User: The target is a protein from Oscillospiraceae that contains an EcoEI R protein C-terminal domain, and this sequence may be just one domain of it: MNAAKAAFSKYLNDVNLDSRQIYFVNQIVEYIVQNGMMKDLSVLQEPPFTDRGSIVEVFTDLSVWMGIRKVIEQVNANAVAA

The starting binder is an antibody Fv: VH: DVQLQESGPSLVKPSQTLSLTCSVTGDSITSGFWSWIRKFPGNRLEYMGYVDYDGDTYYNPSLKSRISITRDTSKNQYYLDLNSVTTEDTATYYCANLSGDYWGQGTLVTVSA VL: DIVLTQSPATLSVTPGNSVSLSCRASQSVGRFLHWYQQKSHESPRLLIKAASVLVSGIPSRFSGSGSGTDFTLSINSVETEDFGMYFCQQGLSDPLTFGGGTKLEIK

Computed backbone of the complex, before any changes:
Amino acid sequence: MNAAKAAFSKYLNDVNLDSRQIYFVNQIVEYIVQNGMMKDLSVLQEPPFTDRGSIVEVFTDLSVWMGIRKVIEQVNANAVAA
Amino acid sequence: DVQLQESGPSLVKPSQTLSLTCSVTGDSITSGFWSWIRKFPGNRLEYMGYVDYDGDTYYNPSLKSRISITRDTSKNQYYLDLNSVTTEDTATYYCANLSGDYWGQGTLVTVSA
Amino acid sequence: DIVLTQSPATLSVTPGNSVSLSCRASQSVGRFLHWYQQKSHESPRLLIKAASVLVSGIPSRFSGSGSGTDFTLSINSVETEDFGMYFCQQGLSDPLTFGGGTKLEIK
């Protein structure tokens, strides 16, 4: 299993997200699978991350954003170390 | 009904460690992000750091190795230790959960000889 | 660190008039910009989240706009209970940072 998929799967089990927030997380996982990591967070302001209003659900809940960013940073760090 | 309350000394001498407790009721500190924020004289706010649902911490680099945030889940409390304080650390200290907009009342800590 | 610059530092207004408070970020924060009110001897209270989303229970005379680096908090028909400090806060990246504040006071 891809390390990014494993890290985000653990996060999704540790927290309660709604369906729009889960969609946002799944788009991040797909991006990282395709690109290896996500260093430039500005990509999150473009489709597909903005689809279905999912980014609004993340923006308005600071703890959800803090959790997602924490996992992105962990995945990026692990990719560099490998 | 979530409530946060700071406790600790109101006066600390320079070079000592400032230690504060945040007591949380109405929610578990094993969920979310639990922060310390301070407000200096002159109304400047500084985000100090957090302890989160996994027990992981983040510290503002401006505080470098002087800061430690810990928790005791059995007491539902989390703590701030700020080492080697100077008069520049005089501020009102808040514990907070920013996601739910829960703040303690704030406690003024004065650093003075 | 992302620096948030609020202007003006002090804004004097007669109740009933409308005001706008500015917050400018040193780099883009997208929509991760929040507004707080803090009255004397109180803890901060969240008014606006994600640049423009009004918090439940906050009066509709408050509104927010902007994205990226340039943000505005508007108060339509200021009431006497609105006087106090207003802070913007960016939530995009650590460390989370606050603006220097705007004091809203009676003219």

What does the site look like?

Model: All structures and binding effects here are computational predictions, with no experimental measurements behind them. Numbering runs sequentially along each chain, without an antibody scheme.

The site is mostly helical. Target F59, L62, W65 and M66 offer hydrophobic surface, with charged K10, D14, R69 and K70 nearby. The heavy chain reaches Y11, S63, M66 and K70, while the light chain meets F59, T60, W65 and R69. The starting design is our current lead.

User: How does light-chain S28A alter recognition of the target?

Model: Predicted recognition is about the same. This CDR-L1 serine only grazes target Q45, and alanine makes no lasting contact, so the hydroxyl seems dispensable. The current lead stays.

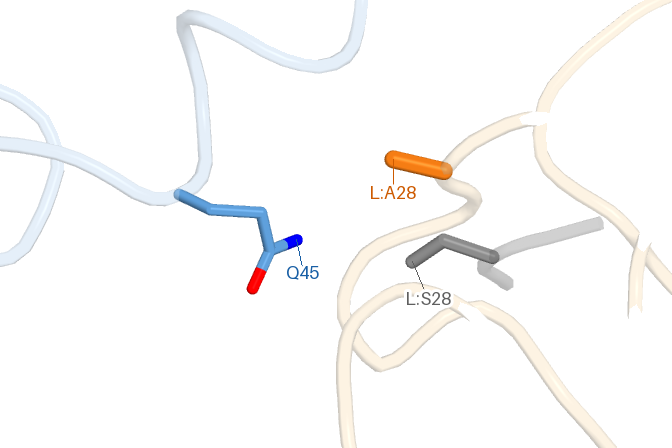
Light-chain S28A near target Q45, with the old side chain gray, the new one orange and target residues blue. In every panel, a dashed line is a polar contact in that particular model; some don't hold up in repeat predictions, and the text doesn't count them.

User: Does binding get worse or better with heavy-chain F33V and light-chain D94L?

Model: Worse, the model predicts, with no reliable pose. In the current lead, heavy-chain F33 in CDR-H1 lies against target S63, M66 and G67, and light-chain D94 in CDR-L3 forms a salt bridge with target R69. Valine has less reach and leucine has no charge, so either could be responsible. Neither is kept.

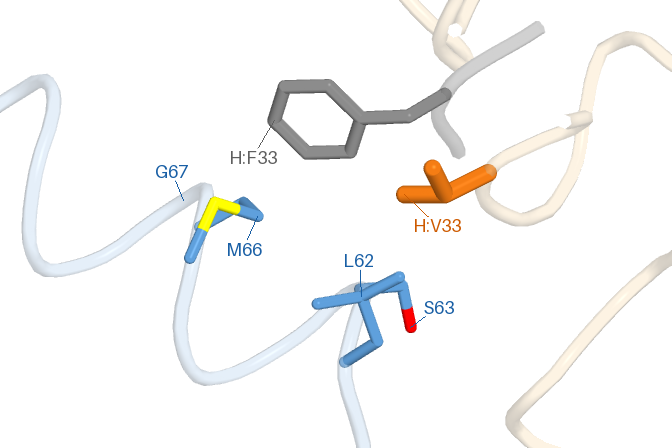
Heavy-chain F33V with target L62, S63, M66 and G67.

User: Does light-chain R31K/F32R/L92A raise, lower or preserve binding?

Model: It lowers predicted binding sharply, leaving no dependable pose. In the current lead's light chain, R31 and F32 of CDR-L1 cover target F59, F32 also meets W65, and the L92 backbone in CDR-L3 hydrogen-bonds to W65. Arginine may suit that aromatic patch poorly, but the mutations cannot be separated. All are dropped.

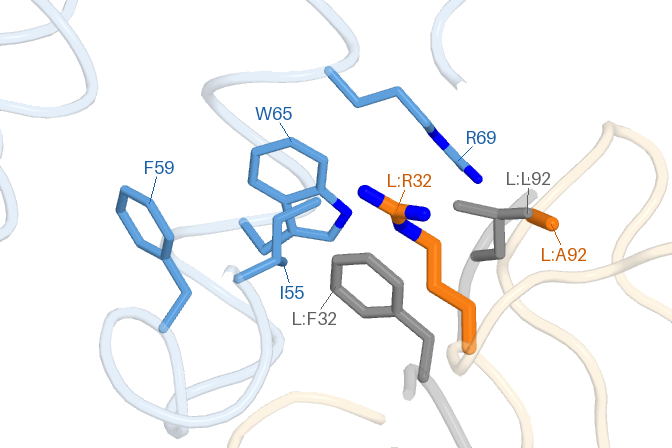
Light-chain F32R and L92A with target I55, F59, W65 and R69.

User: How does light-chain F32W/K49Y change the interaction?

Model: The predicted interaction is greatly diminished, and the model cannot place this candidate confidently. Tryptophan may crowd the space beside target F59 and W65, while tyrosine replaces a framework lysine resting on target T60. Which matters more is unresolved, and the current lead stands.

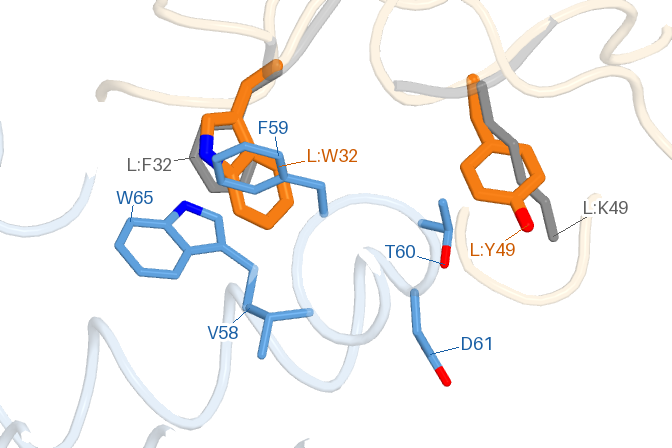
Light-chain F32W/K49Y laid onto the earlier design's pose, with target V58, F59, T60, D61 and W65.

User: What happens to recognition with heavy-chain Y53L and light-chain H34L/L96N?

Model: Predicted recognition worsens greatly, with no trustworthy pose. Heavy-chain Y53 in CDR-H2 normally rests on target Y11 and D14. Light-chain H34 brushes target F59 and L62, and light-chain L96 brushes L62 and M66. Losing the tyrosine's packing is a plausible cause, though it is not isolated here. None is kept.

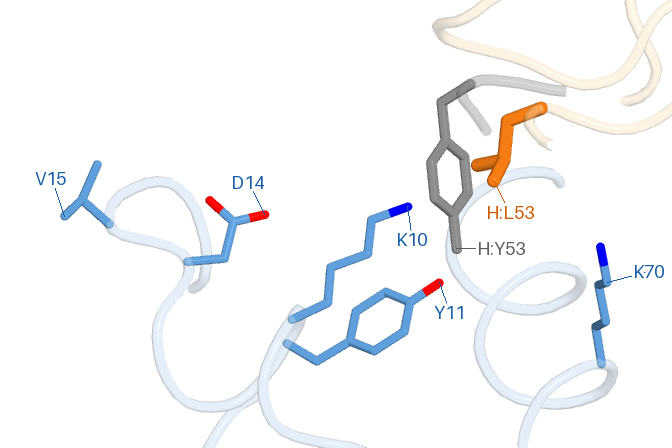
Heavy-chain Y53L with target K10, Y11, D14, V15 and K70.

User: Is binding worse or better with heavy-chain Y53I alone?

Model: Much worse, most likely. This mutation is enough to leave the model without a convincing pose, and it is dropped. Branched isoleucine presumably cannot reproduce the flat ring and polar tip that tyrosine presents to target Y11 and D14.

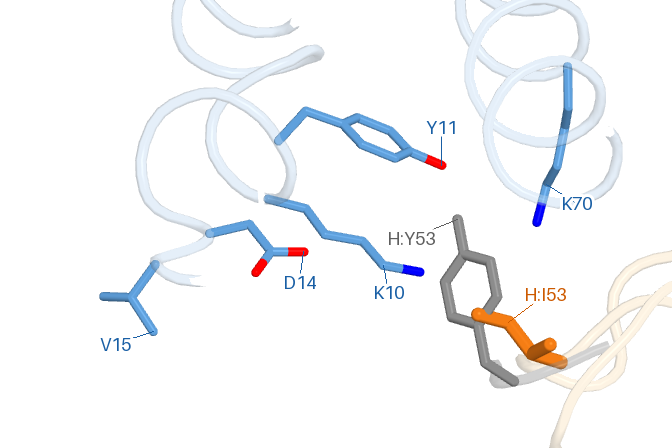
Heavy-chain Y53I with target K10, Y11, D14, V15 and K70.

User: Is binding raised, lowered or preserved by light-chain F32R/D94N?

Model: Lowered substantially in the prediction, again without a reliable pose. Arginine puts a charge where phenylalanine meets target F59 and W65, and asparagine removes the charge that pairs with target R69. Either could hurt, and the current lead stays.

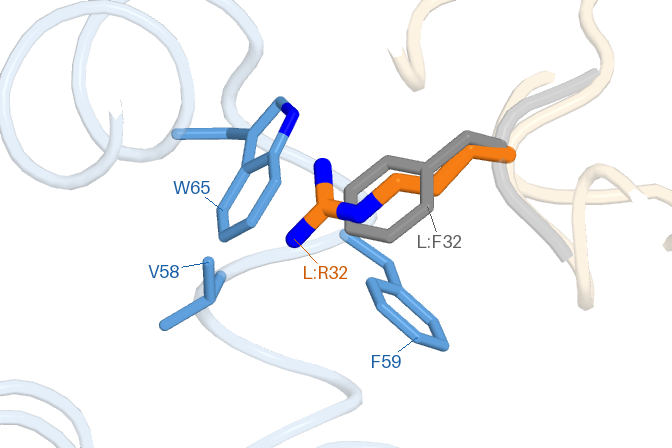
Light-chain F32R laid onto the earlier design's pose, with target V58, F59 and W65.

User: How does light-chain F32Y/S93N affect the interaction?

Model: It leaves the predicted interaction essentially unaltered. Tyrosine keeps target W65 but trades F59 for I55. The CDR-L3 asparagine only skims target R69, as serine does, along with L41. The heavy-chain D54 salt bridge to target K10 disappears, as does its unfavorable closeness to D14, and the light-chain L92 backbone bond to W65 goes too. The changes may offset one another, and neither mutation is adopted.

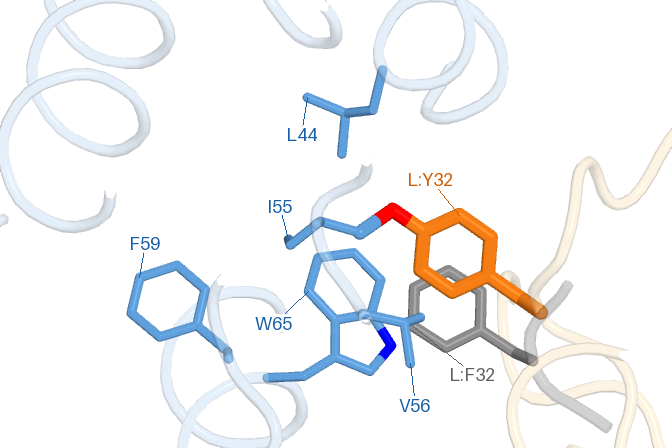
Light-chain F32Y with target L44, I55, V56, F59 and W65.

User: How do heavy-chain F33Q and light-chain V53H alter recognition?

Model: Recognition is predicted to worsen greatly, and no pose is convincing. Glutamine removes the ring lying over target S63, M66 and G67, while histidine replaces a small CDR-L2 side chain against target T60. This again suggests the ring matters, without isolating it. Both are dropped.

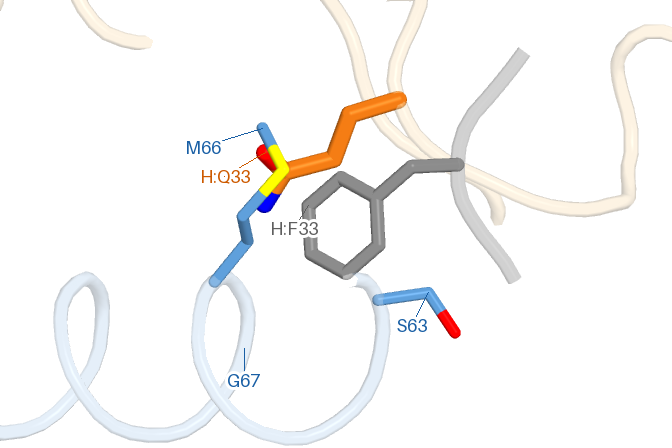
Heavy-chain F33Q with target S63, M66 and G67.

User: Does light-chain F32Q/K49S/L92M make binding worse or better?

Model: Better, most likely. In the light chain, Q32 still packs against target W65 and adds a hydrogen bond to the F59 backbone, which phenylalanine cannot make. M92 settles against target L41 and W65, its backbone bonding to W65 and R69, and L96 now meets target M66. S49 largely lets go of target T60. The new bonds and packing may explain the gain, but credit belongs to the set. This becomes the current lead.

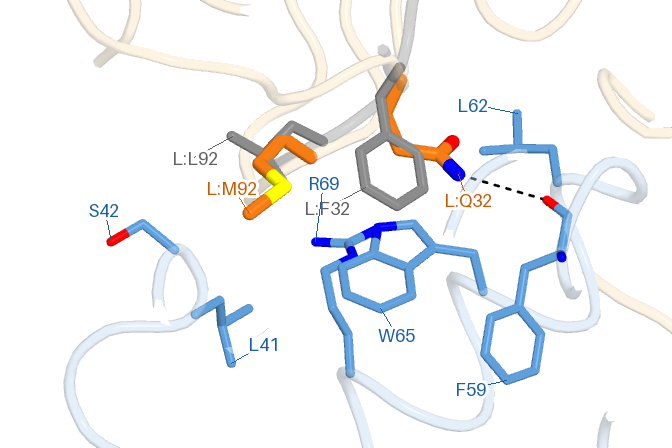
Light-chain L92M and F32Q with target L41, S42, F59, L62, W65 and R69.

User: Does light-chain G91S raise, lower or preserve binding?

Model: It raises predicted binding, and is carried forward. This CDR-L3 position keeps its backbone hydrogen bonds to target W65 and R69, while light-chain M92 loses its hold on W65. The contacts do not explain the gain. Serine may steady the loop, being less flexible than glycine.

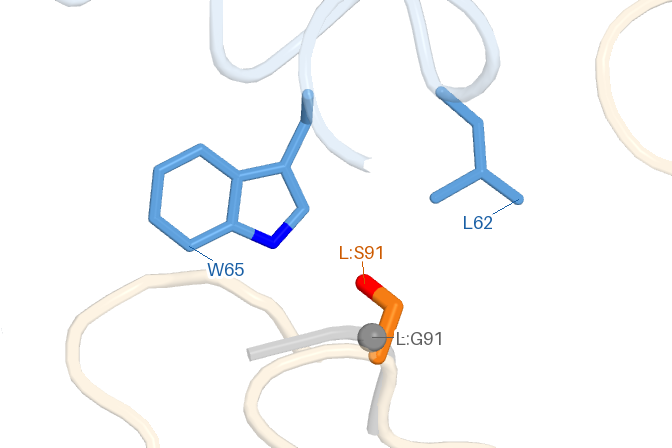
Light-chain G91S with target L62 and W65.

User: How does heavy-chain Y53H/L98K alter the interaction?

Model: The modelled interaction is severely diminished, with no dependable pose. Histidine offers a smaller ring to target Y11 and D14, and lysine puts a charge where the CDR-H3 leucine meets hydrophobic target L62. Both are plausible liabilities, and the current lead stays.

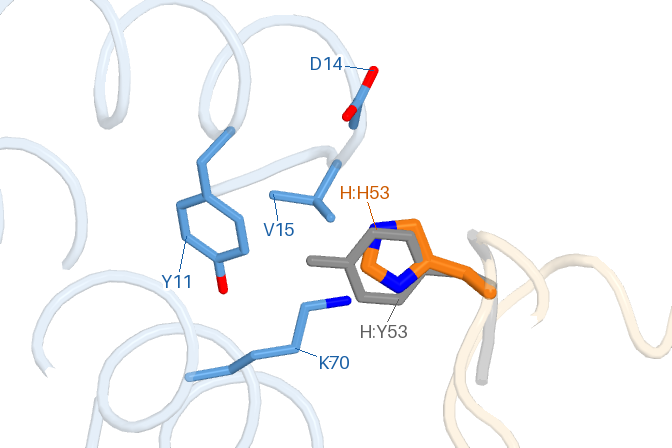
Heavy-chain Y53H laid onto the earlier design's pose, with target Y11, D14, V15 and K70.

User: What do heavy-chain G32L and light-chain S91N do to recognition?

Model: Predicted recognition worsens greatly. The CDR-H1 leucine presses on target S63, which glycine only grazes, and asparagine keeps the backbone bonds while reaching target M66. However, heavy-chain S99 loses its packing on S63, and light-chain Q32 and A50 lose theirs on target F59. The added bulk may shift the interface, despite new contacts elsewhere. Neither is kept.

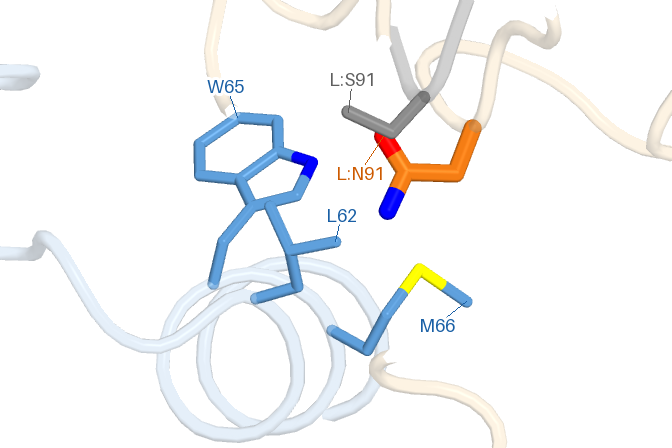
Light-chain S91N with target L62, W65 and M66.

User: Is binding worse or better with heavy-chain S99A and light-chain G30L?

Model: Better, the model predicts, making this the current lead. In CDR-L1, glycine scarcely reaches target Q45, whereas leucine nestles against S42, Q45 and F59. The CDR-H3 alanine gives up hydrogen bonds to target D61 and S63, but packing grows around target L62 and M66. The added hydrophobic contact plausibly outweighs the lost bonds, though neither mutation is tested alone.

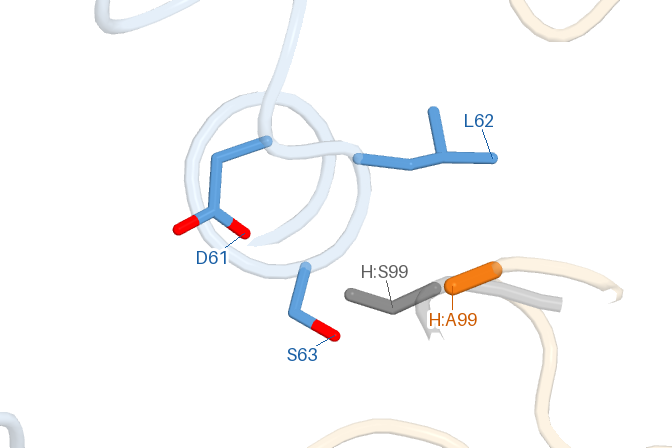
Heavy-chain S99A with target D61, L62 and S63.

User: Do heavy-chain F33Y and light-chain Q32M raise, lower or preserve binding?

Model: They lower predicted binding sharply. Tyrosine stays on target S63 and M66 and hydrogen-bonds to the G67 backbone. Methionine keeps target W65 but cannot make glutamine's bond to the F59 backbone. Heavy-chain Y53 also loses target Y11, heavy-chain D54 loses K10, and light-chain L30 loses F59. These modest mutations seem to disturb both sides of the interface, and both are dropped.

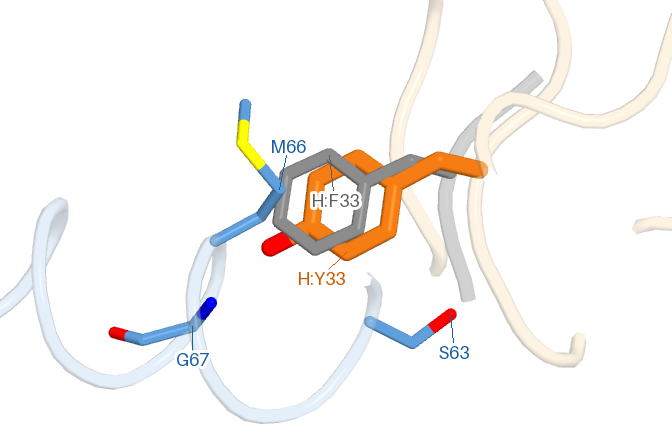
Heavy-chain F33Y with target S63, M66 and G67.

User: How does heavy-chain Y53R change the interaction?

Model: The predicted interaction is greatly diminished. Arginine leaves target Y11 and hydrogen-bonds to S63 instead, without forming a salt bridge to D14. Heavy-chain F33 loses target G67, and heavy-chain D54 loses its K10 salt bridge. As with isoleucine, tyrosine's fit seems hard to replace. The current lead stays.

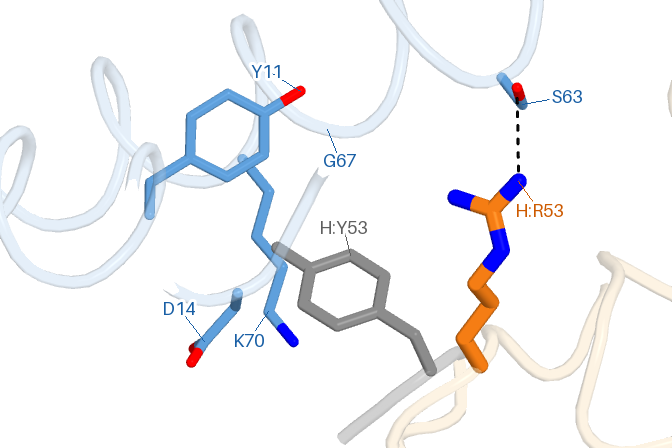
Heavy-chain Y53R with target Y11, D14, S63, G67 and K70.

User: How do heavy-chain A99S and light-chain S49Y alter recognition?

Model: Predicted recognition improves, and this becomes the current lead. Alanine only brushes target L62, whereas the restored serine packs against S63 and hydrogen-bonds to its backbone. Tyrosine covers target T60, where the framework serine has no steady contact. Together these apparently outweigh heavy-chain L98 losing target L62 and M66, and light-chain R31 losing F59. The same tyrosine fares badly alongside light-chain F32W, so its context seems to matter.

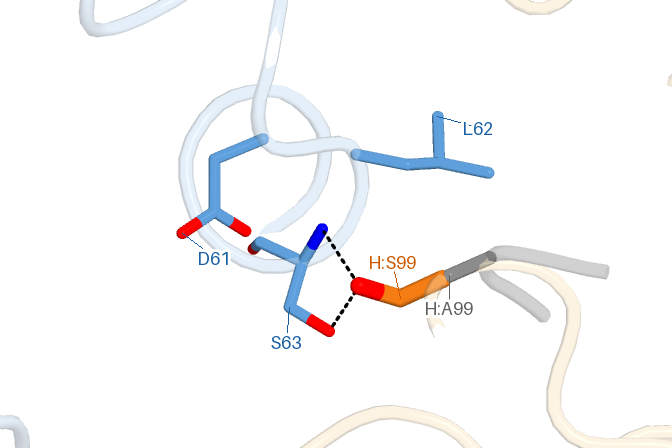
Heavy-chain A99S with target D61, L62 and S63.

User: Does binding get worse or better with light-chain S93Q?

Model: Most likely neither. Glutamine, like serine, only skims target R69. Light-chain S91 gains a backbone hydrogen bond to R69 without a clear predicted benefit, so the current lead stays.

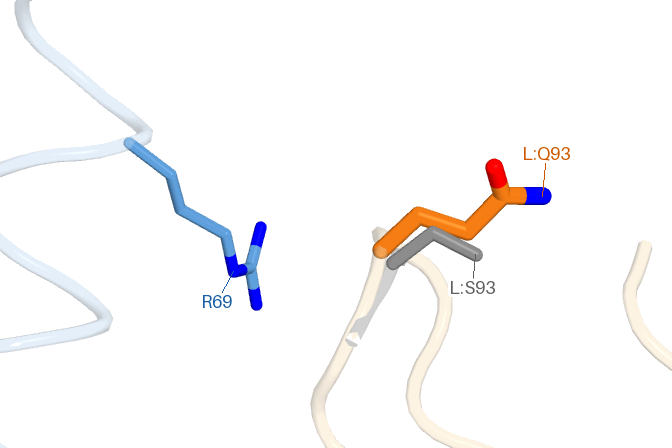
Light-chain S93Q with target R69.

User: Which design comes out best overall?

Model: The current lead, which is predicted to bind far better than the start and has a confidently modelled interface. It carries light-chain G30L/F32Q/K49Y/G91S/L92M, with the heavy chain back at its starting sequence: VH: DVQLQESGPSLVKPSQTLSLTCSVTGDSITSGFWSWIRKFPGNRLEYMGYVDYDGDTYYNPSLKSRISITRDTSKNQYYLDLNSVTTEDTATYYCANLSGDYWGQGTLVTVSA VL: DIVLTQSPATLSVTPGNSVSLSCRASQSVLRQLHWYQQKSHESPRLLIYAASVLVSGIPSRFSGSGSGTDFTLSINSVETEDFGMYFCQQSMSDPLTFGGGTKLEIK

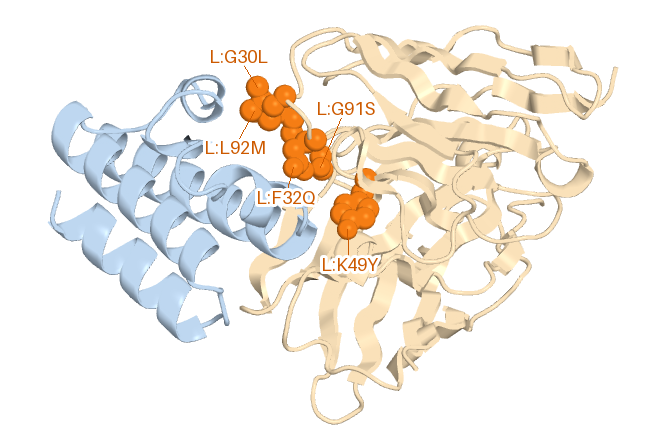
The whole final complex, with the target pale blue, the binder pale orange and side chains that differ from the start as orange spheres.

User: What does this target want from a binder?

Model: On the heavy chain, the predictions favor keeping F33 over target S63, M66 and G67, and Y53 against Y11, D14 and V15. Heavy-chain Y50 covers target M66, small polar S99 bonds to the S63 backbone, and acidic D52, D54 and D56 pair with target K70 and K10.

On the light chain, they favor hydrophobic L30 by target S42, Q45 and F59, neutral polar Q32 bonding to the F59 backbone beside W65, and aromatic Y49 on T60. Light-chain S91 offers its backbone to target W65, flexible M92 meets L41, and acidic D94 pairs with R69. Of these, only serine at 91 has a predicted benefit shown in isolation. Light-chain positions 28 and 93 tolerate the mutations tried.

The predictions argue most directly against replacing heavy-chain Y53. On the weaker evidence of combined mutations, they also disfavor changing heavy-chain F33, neutralizing light-chain D94, putting arginine or tryptophan at light-chain 32, placing a charge at heavy-chain 98, and adding bulk at heavy-chain 32 or beyond serine at light-chain 91.